Substitutions in a minibinder against a Malacoplasma iowae thioredoxin family protein

Target, a thioredoxin family protein from Malacoplasma iowae: MKTIINVKSLNIKSFSSFLNKNKNKIIAIFYADWCPYCLRNVPQIISWISELKINNVIYIKIDDVNQDVWIDSFNKNEWNLKVVPTVRIYDKNKLIKEHSNEITKKEFENFIKE

Starting minibinder: SIARELRKAELILEFVLNNLRAYPPEDRQEFITGFVRHHFPDNADEILADMGDSQDAEFIVSTLRRWMYRLIREAFQ

Predicted complex (target, then binder):
């Protein structure tokens, strides 16, 4: 199952609920429209996902100008997100892998195998 | 409350610092320009002018902190 979500107001509670309802591991890609590395790297990641026929992907845009939710992205007790772009793999509510900042194609391929 | 807003500001500043440190110095200005114009559109020119062409992550963040605290305090007057 392939899931693409533009999330302007996703909070940790609703994300946790989404994760718990999924049977499969979820690849989450965190980005912002104003972030230069995201503008370059996210389209590449999207292309690699398509080429590799990967399912169960969610795209989380953190740059919600009107909501406290994006601030929670950095909170250690919430998302504990450090930088963008970031790629994570979740199994239910358990974060099992993370790659911070730009990711190369080779790094991404290794990331999803492990 | 102003205390809650200041706590939010410090979380934002930590995020900005983390991102600036992840960039080579020569790319930091593009990052902070995008961030400031997006989140502080009414004051962006003034904030960016105070940062100048600095590539120093700590200086950029300290400048942003002064502006955020000022704007938060003004909002609660």
């Amino acid at each position: 199952m392939k899931t693409i979500i533009n999330v302007k107001s996703l909070n940790i509670k609703s994300f946790s609920s989404f994760l718990n309802k999924n049977k499969n591991k979820i690849i989450a890609i965190f980005y912002a429209d104003w972030c230069p590395y995201c503008l370059r790297n996210v389209p590449q990641i999207i292309s690699w996902i398509s080429e590799l026929k990967i399912n169960n992907v969610i795209y989380i845009k953190i740059d919600d100008v009107n909501q406290d939710v994006w601030i929670d992205s950095f909170n250690k007790n919430e998302w504990n997100l450090k930088v963008v772009p970031t790629v994570r793999i979740y199994d239910k509510n358990k974060l099992i892998k993370e790659h911070s900042n730009e990711i190369t194609k080779k790094e991404f391929e290794n990331f999803i195998k492990e | 409350s102003i205390a809650r807003e200041l706590r939010k500001a410090e979380l934002i500043l930590e995020f900005v610092l983390n991102n600036l440190r992840a960039y080579p110095p020569e790319d930091r200005q593009e990052f902070i320009t995008g961030f400031v114009r997006h989140h502080f559109p009414d004051n962006a020119d003034e904030i960016l002018a105070d940062m100048g062409d600095s590539q120093d992550a700590e200086f950029i963040v300290s400048t942003l902190r002064r502006w955020m605290y000022r704007l938060i305090r003004e909002a609660f007057q």

All structures and outcomes here were predicted by computer, and no binding was measured.

The first mutant, N19W + E30L, ranked far worse than the starting design, the initial reference. Binder N19, on helix 1, had hydrogen-bonded to the backbone of target K82 and V84, while E30, on helix 2, lay against target P36. The mutant could not be placed reliably, perhaps because tryptophan crowded the site of the small amide.

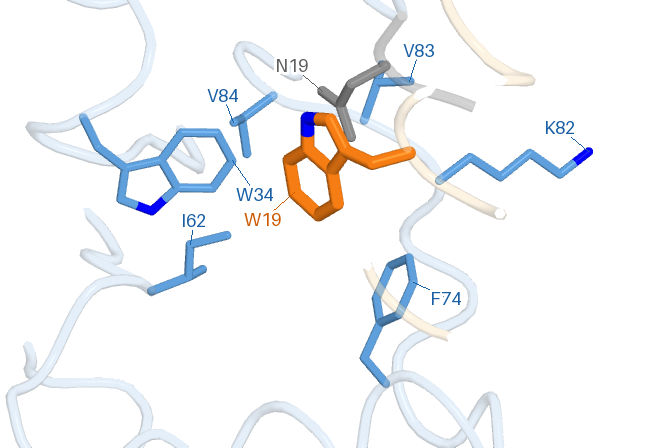
N19W near target W34 and K82 to V84, with the old side chain gray, the new one orange and the target blue. The close-ups each come from a single predicted structure, whose polar contacts are dashed; the text goes by what most predictions agree on, which may be fewer bonds.

With A22W + F35I, computed binding fell sharply. Binder A22 had made a backbone hydrogen bond to target N101, and F35 had rested on target W34 and W70. No dependable complex emerged, so added bulk and lost aromatic contact were both possible causes.

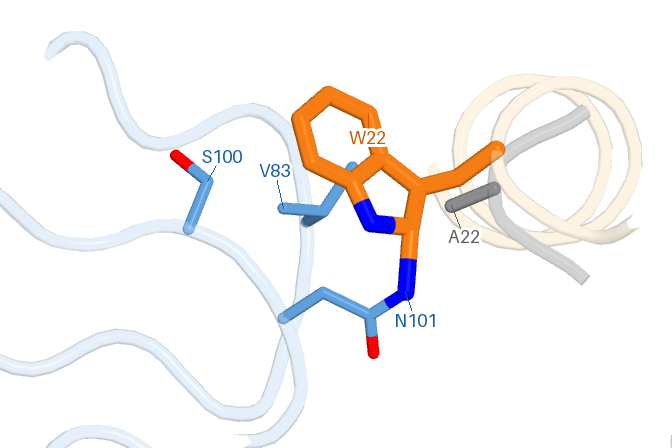
A22W beside target V83, S100 and N101.

F15L + N19V was strongly disfavored by the calculation. Binder F15 had occupied a largely hydrophobic patch of target W34, I62, F74 and K82 to V84. Leucine is smaller, and valine lacks the hydrogen-bonding side chain of N19, but the binding position was too uncertain to show which mattered.

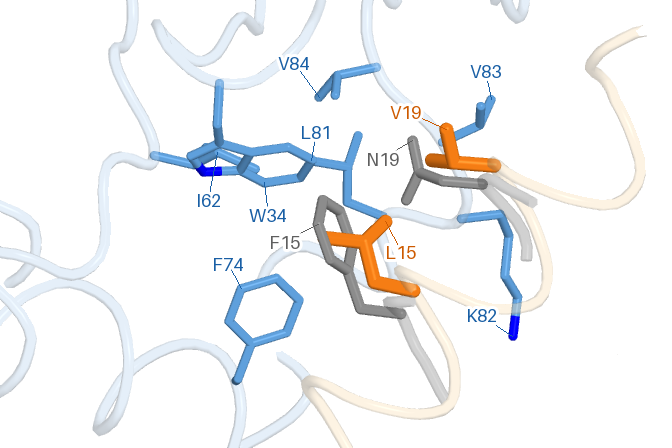
F15L and N19V among target W34, I62, F74 and L81 to V84.

I12M + Y23M ranked far better and became the reference. Binder residue 12 exchanged target I71 for W70, and loop residue 23 stayed against target Y37 while giving up a hydrogen bond to its backbone. Binder R4 also gained a salt bridge to target D68. Flexible methionines may have fitted the aromatic surfaces more easily, although neither was tested alone.

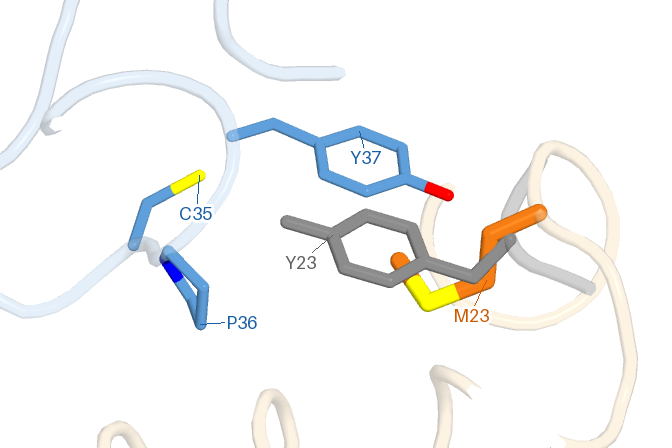
Y23M next to target C35, P36 and Y37.

Computed binding went down steeply for R7Q + H39T. Binder R7 had no lasting contact, and glutamine only grazed target I71. Binder H39 had leaned on target W34, which the shorter threonine hardly reached. The binder shifted and lost hydrogen bonds to target Y37 and N101, suggesting that the histidine ring had helped hold it in place.

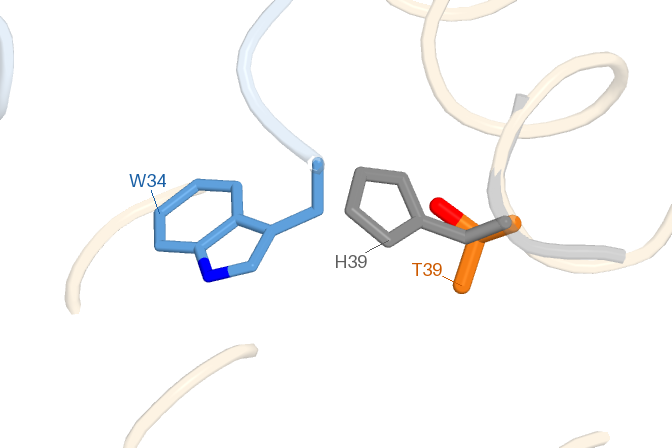
H39T near target W34, with the old binder laid onto the new pose.

F31L + G34R was favored, and both substitutions were carried forward. On binder helix 2, L31 touched target P36 as well as W34. Binder G34 had scarcely met the target, whereas arginine reached its W34, P36 and L39, plausibly covering them with the hydrocarbon part of its long side chain. Binder N18 also gained a hydrogen bond to the target K82 backbone.

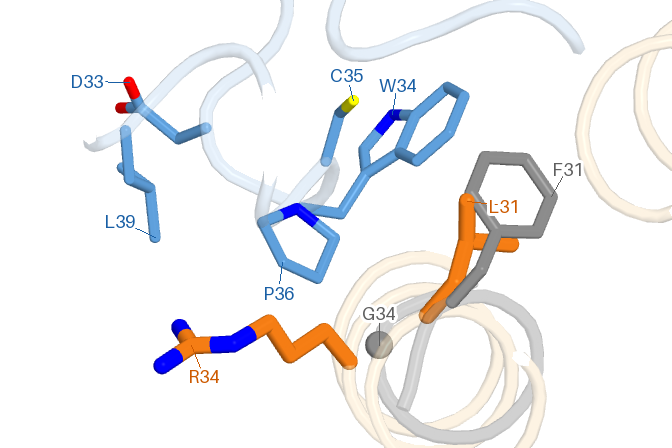
F31L and G34R against target D33 to P36 and L39.

E30Y + R34I ranked worse than the new reference. Tyrosine kept the contact with target P36, but the shorter isoleucine no longer reached target L39. Binder H38 also lost target W34 and D63, so helix 2 may have been less well seated.

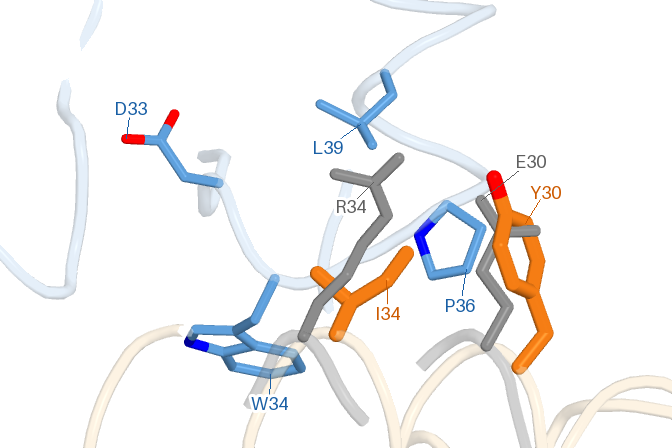
R34I and E30Y near target D33, W34, P36 and L39.

For E30Y + L31I, computed binding dropped a long way. Binder E30 had touched target P36, and L31 both W34 and P36, but the mutant had no trustworthy placement. Since E30Y had just allowed a complex, suspicion fell on isoleucine, whose branch near the backbone might fit this flat surface poorly.

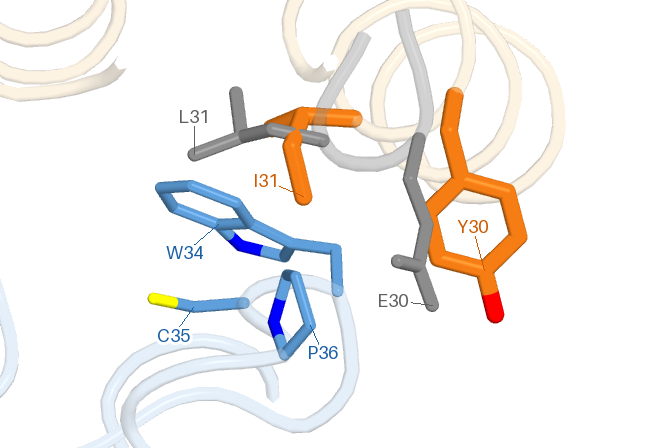
L31I and E30Y by target W34, C35 and P36.

E14A + E30D ranked about level, and the reference stayed. Binder residue 14 had no persistent target contact in either form, and aspartate at 30 still met target P36. Neither glutamate seemed essential.

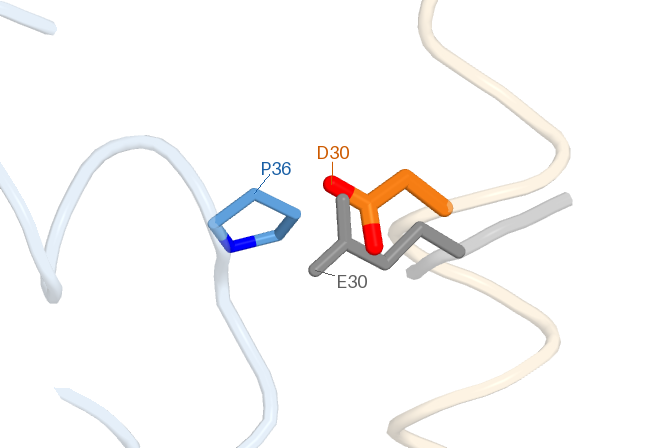
E30D beside target P36.

The calculation heavily disfavored N19F + R34W. Binder N19 had touched target V83 and hydrogen-bonded to the V84 backbone, while R34 spanned target W34, P36 and L39. No credible complex was found, possibly because rigid rings could not fit where slimmer polar side chains had been.

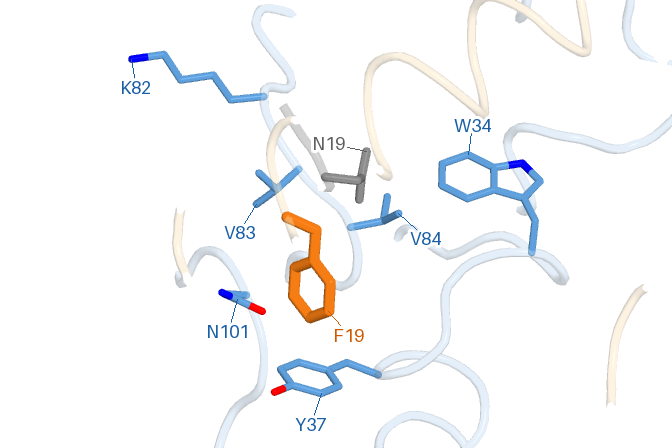
N19F amid target W34, Y37, K82 to V84 and N101.

A22H + L31W lowered computed binding. Histidine kept the backbone hydrogen bond to target N101 and added contact with V83, and tryptophan retained target W34 and P36. However, binder F15 lost target L81, and N19 replaced N18 in bonding to the target K82 backbone. The extra bulk may have nudged helix 1.

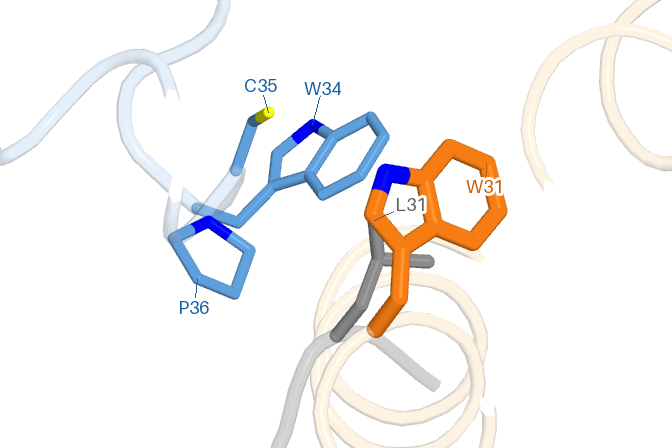
L31W against target W34, C35 and P36.

K8R + H38F left computed binding essentially unchanged and was not kept. Arginine preserved the salt bridge to target D68, traded I71 for Q67 and W70, and hydrogen-bonded to the Q67 backbone. Phenylalanine met target W34 and D63 as histidine had. Conserving the charge and the ring apparently sufficed.

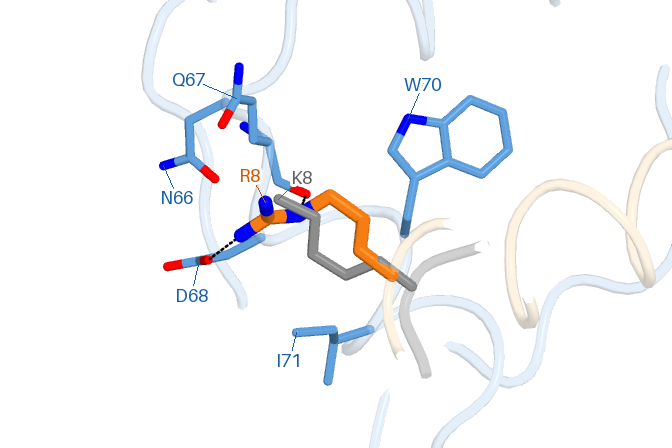
K8R near target N66 to D68, W70 and I71.

N18H + L31I ranked much worse. Binder N18 had hydrogen-bonded to the target K82 backbone, and L31 had covered target W34 and P36. The prediction settled on no clear arrangement, as in the earlier mutant containing L31I, which strengthened the case against isoleucine without clearing N18H.

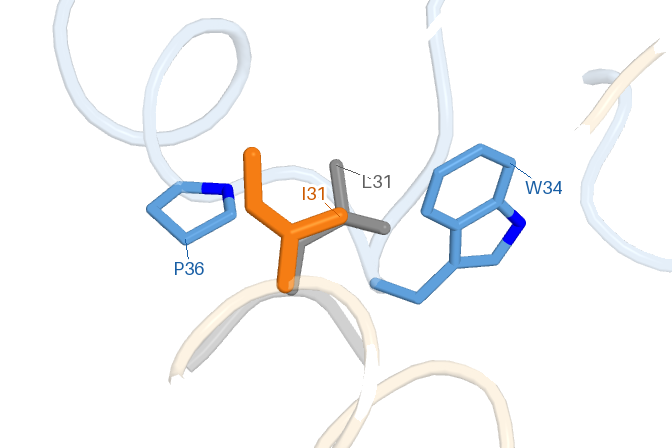
L31I beside target W34 and P36.

Computed binding went up with F15L + L31F, which became the reference. Binder L15 kept target W34 and L81 to V83, released I62, W70 and V84, and picked up F74. The restored F31 added target C35 to W34 and P36. Binder K8 and L11 moved onto target N75, L11 also reached N77, and the salt bridges to target D68 disappeared. The smaller leucine may have let helix 1 settle differently. In hindsight, N19V looked the likelier problem in F15L + N19V, though the background differed.

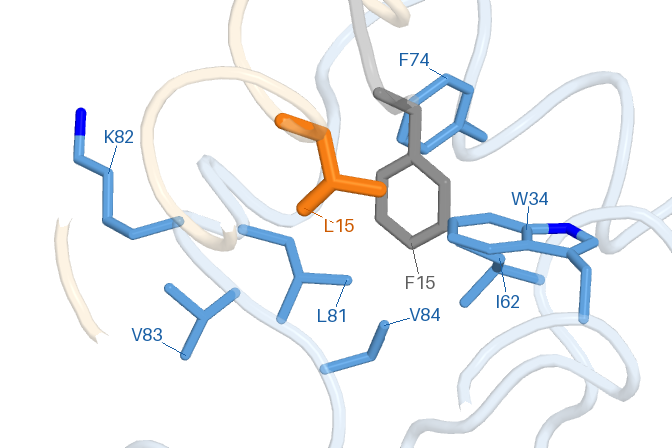
F15L among target W34, I62, F74 and L81 to V84.

L15V + N19W was disfavored by a wide margin. Valine kept only target W34 and F74, losing L81 to V83. Tryptophan still hydrogen-bonded to the target V84 backbone and spread over W34 to Y37, but the binder shifted away from target N75 and N77. The new contacts apparently could not offset an underfilled patch and a displaced helix.

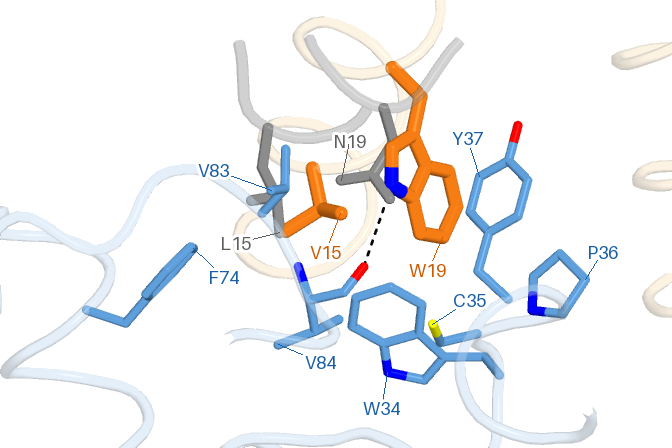
L15V and N19W near target W34 to Y37, F74, V83 and V84.

L11A + H39F ranked worse. Alanine gave up target N75 and N77 and only brushed F74. Phenylalanine stayed on target W34 but could not make the hydrogen bond that H39 had formed with target D63. Either loss could have contributed, and a regained salt bridge from binder K8 to target D68 did not compensate.

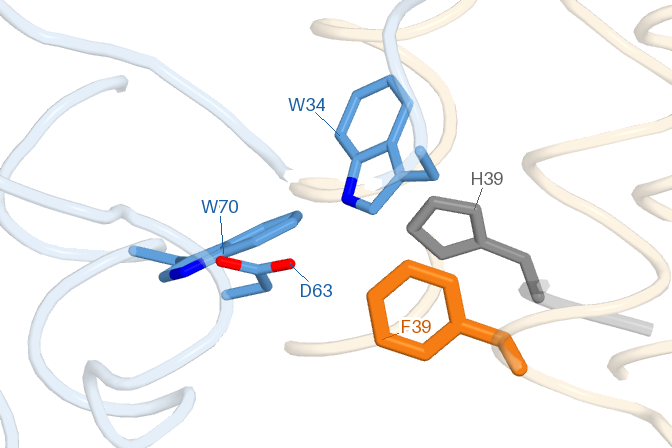
H39F near target W34, D63 and W70.

With L15F + H38R, computed binding went far down. Phenylalanine regained target W70 and V84 but lost L81, while arginine, like histidine, touched target W34. The binder shifted, with K8 returning from target N75 to D68 and I71. This fitted the idea that the size of residue 15 steered helix 1, although H38R may have shared the blame.

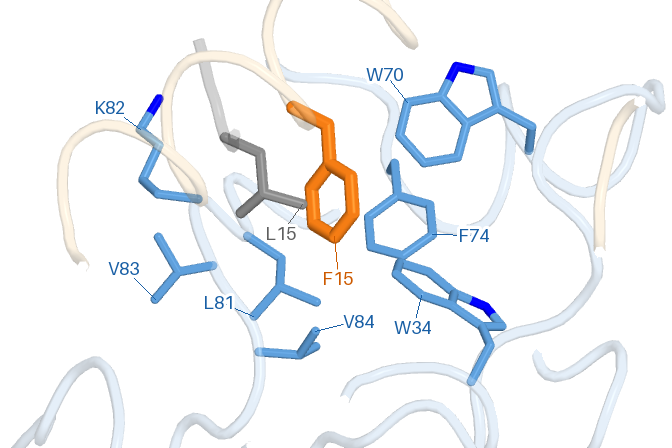
L15F among target W34, W70, F74 and L81 to V84.

The best design overall came from F15L + L31F and differed from the start by I12M + F15L + Y23M + G34R. It ranked far better than the start, with a confidently predicted interface.

Final sequence: SIARELRKAELMLELVLNNLRAMPPEDRQEFITRFVRHHFPDNADEILADMGDSQDAEFIVSTLRRWMYRLIREAFQ

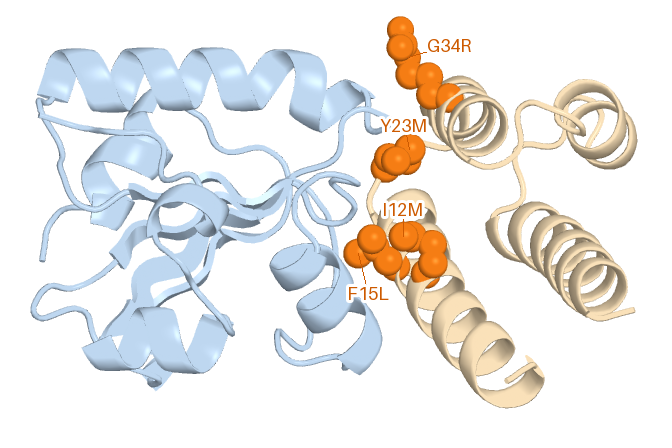
The final complex, with the target pale blue, the binder pale orange and the side chains that differ from the start as orange spheres.

The predictions favored a binder that surrounded target W34 and P36, using phenylalanine at binder positions 31 and 35, a long arginine at 34 and rings at 38 and 39, with H39 also hydrogen-bonding to target D63. On helix 1, they favored a medium-sized leucine at 15 between target W34, F74 and L81 to V83, supported by L11 and M12. Asparagines at binder 18 and 19 suited the backbone of target K82 and V84, and binder M23 and D27 engaged target Y37. Salt bridges to target D68 were dispensable, and conservative changes at binder 8, 30 and 38 were tolerated.

Because substitutions came in pairs, the warnings were inferences. The calculation disfavored every mutant that replaced binder N19 or H39, enlarged A22, or put isoleucine at 31, and likewise those that shortened binder L11 to alanine or L15 to valine. Overall, it favored side chains sized to keep both helices seated over extra hydrophobic bulk.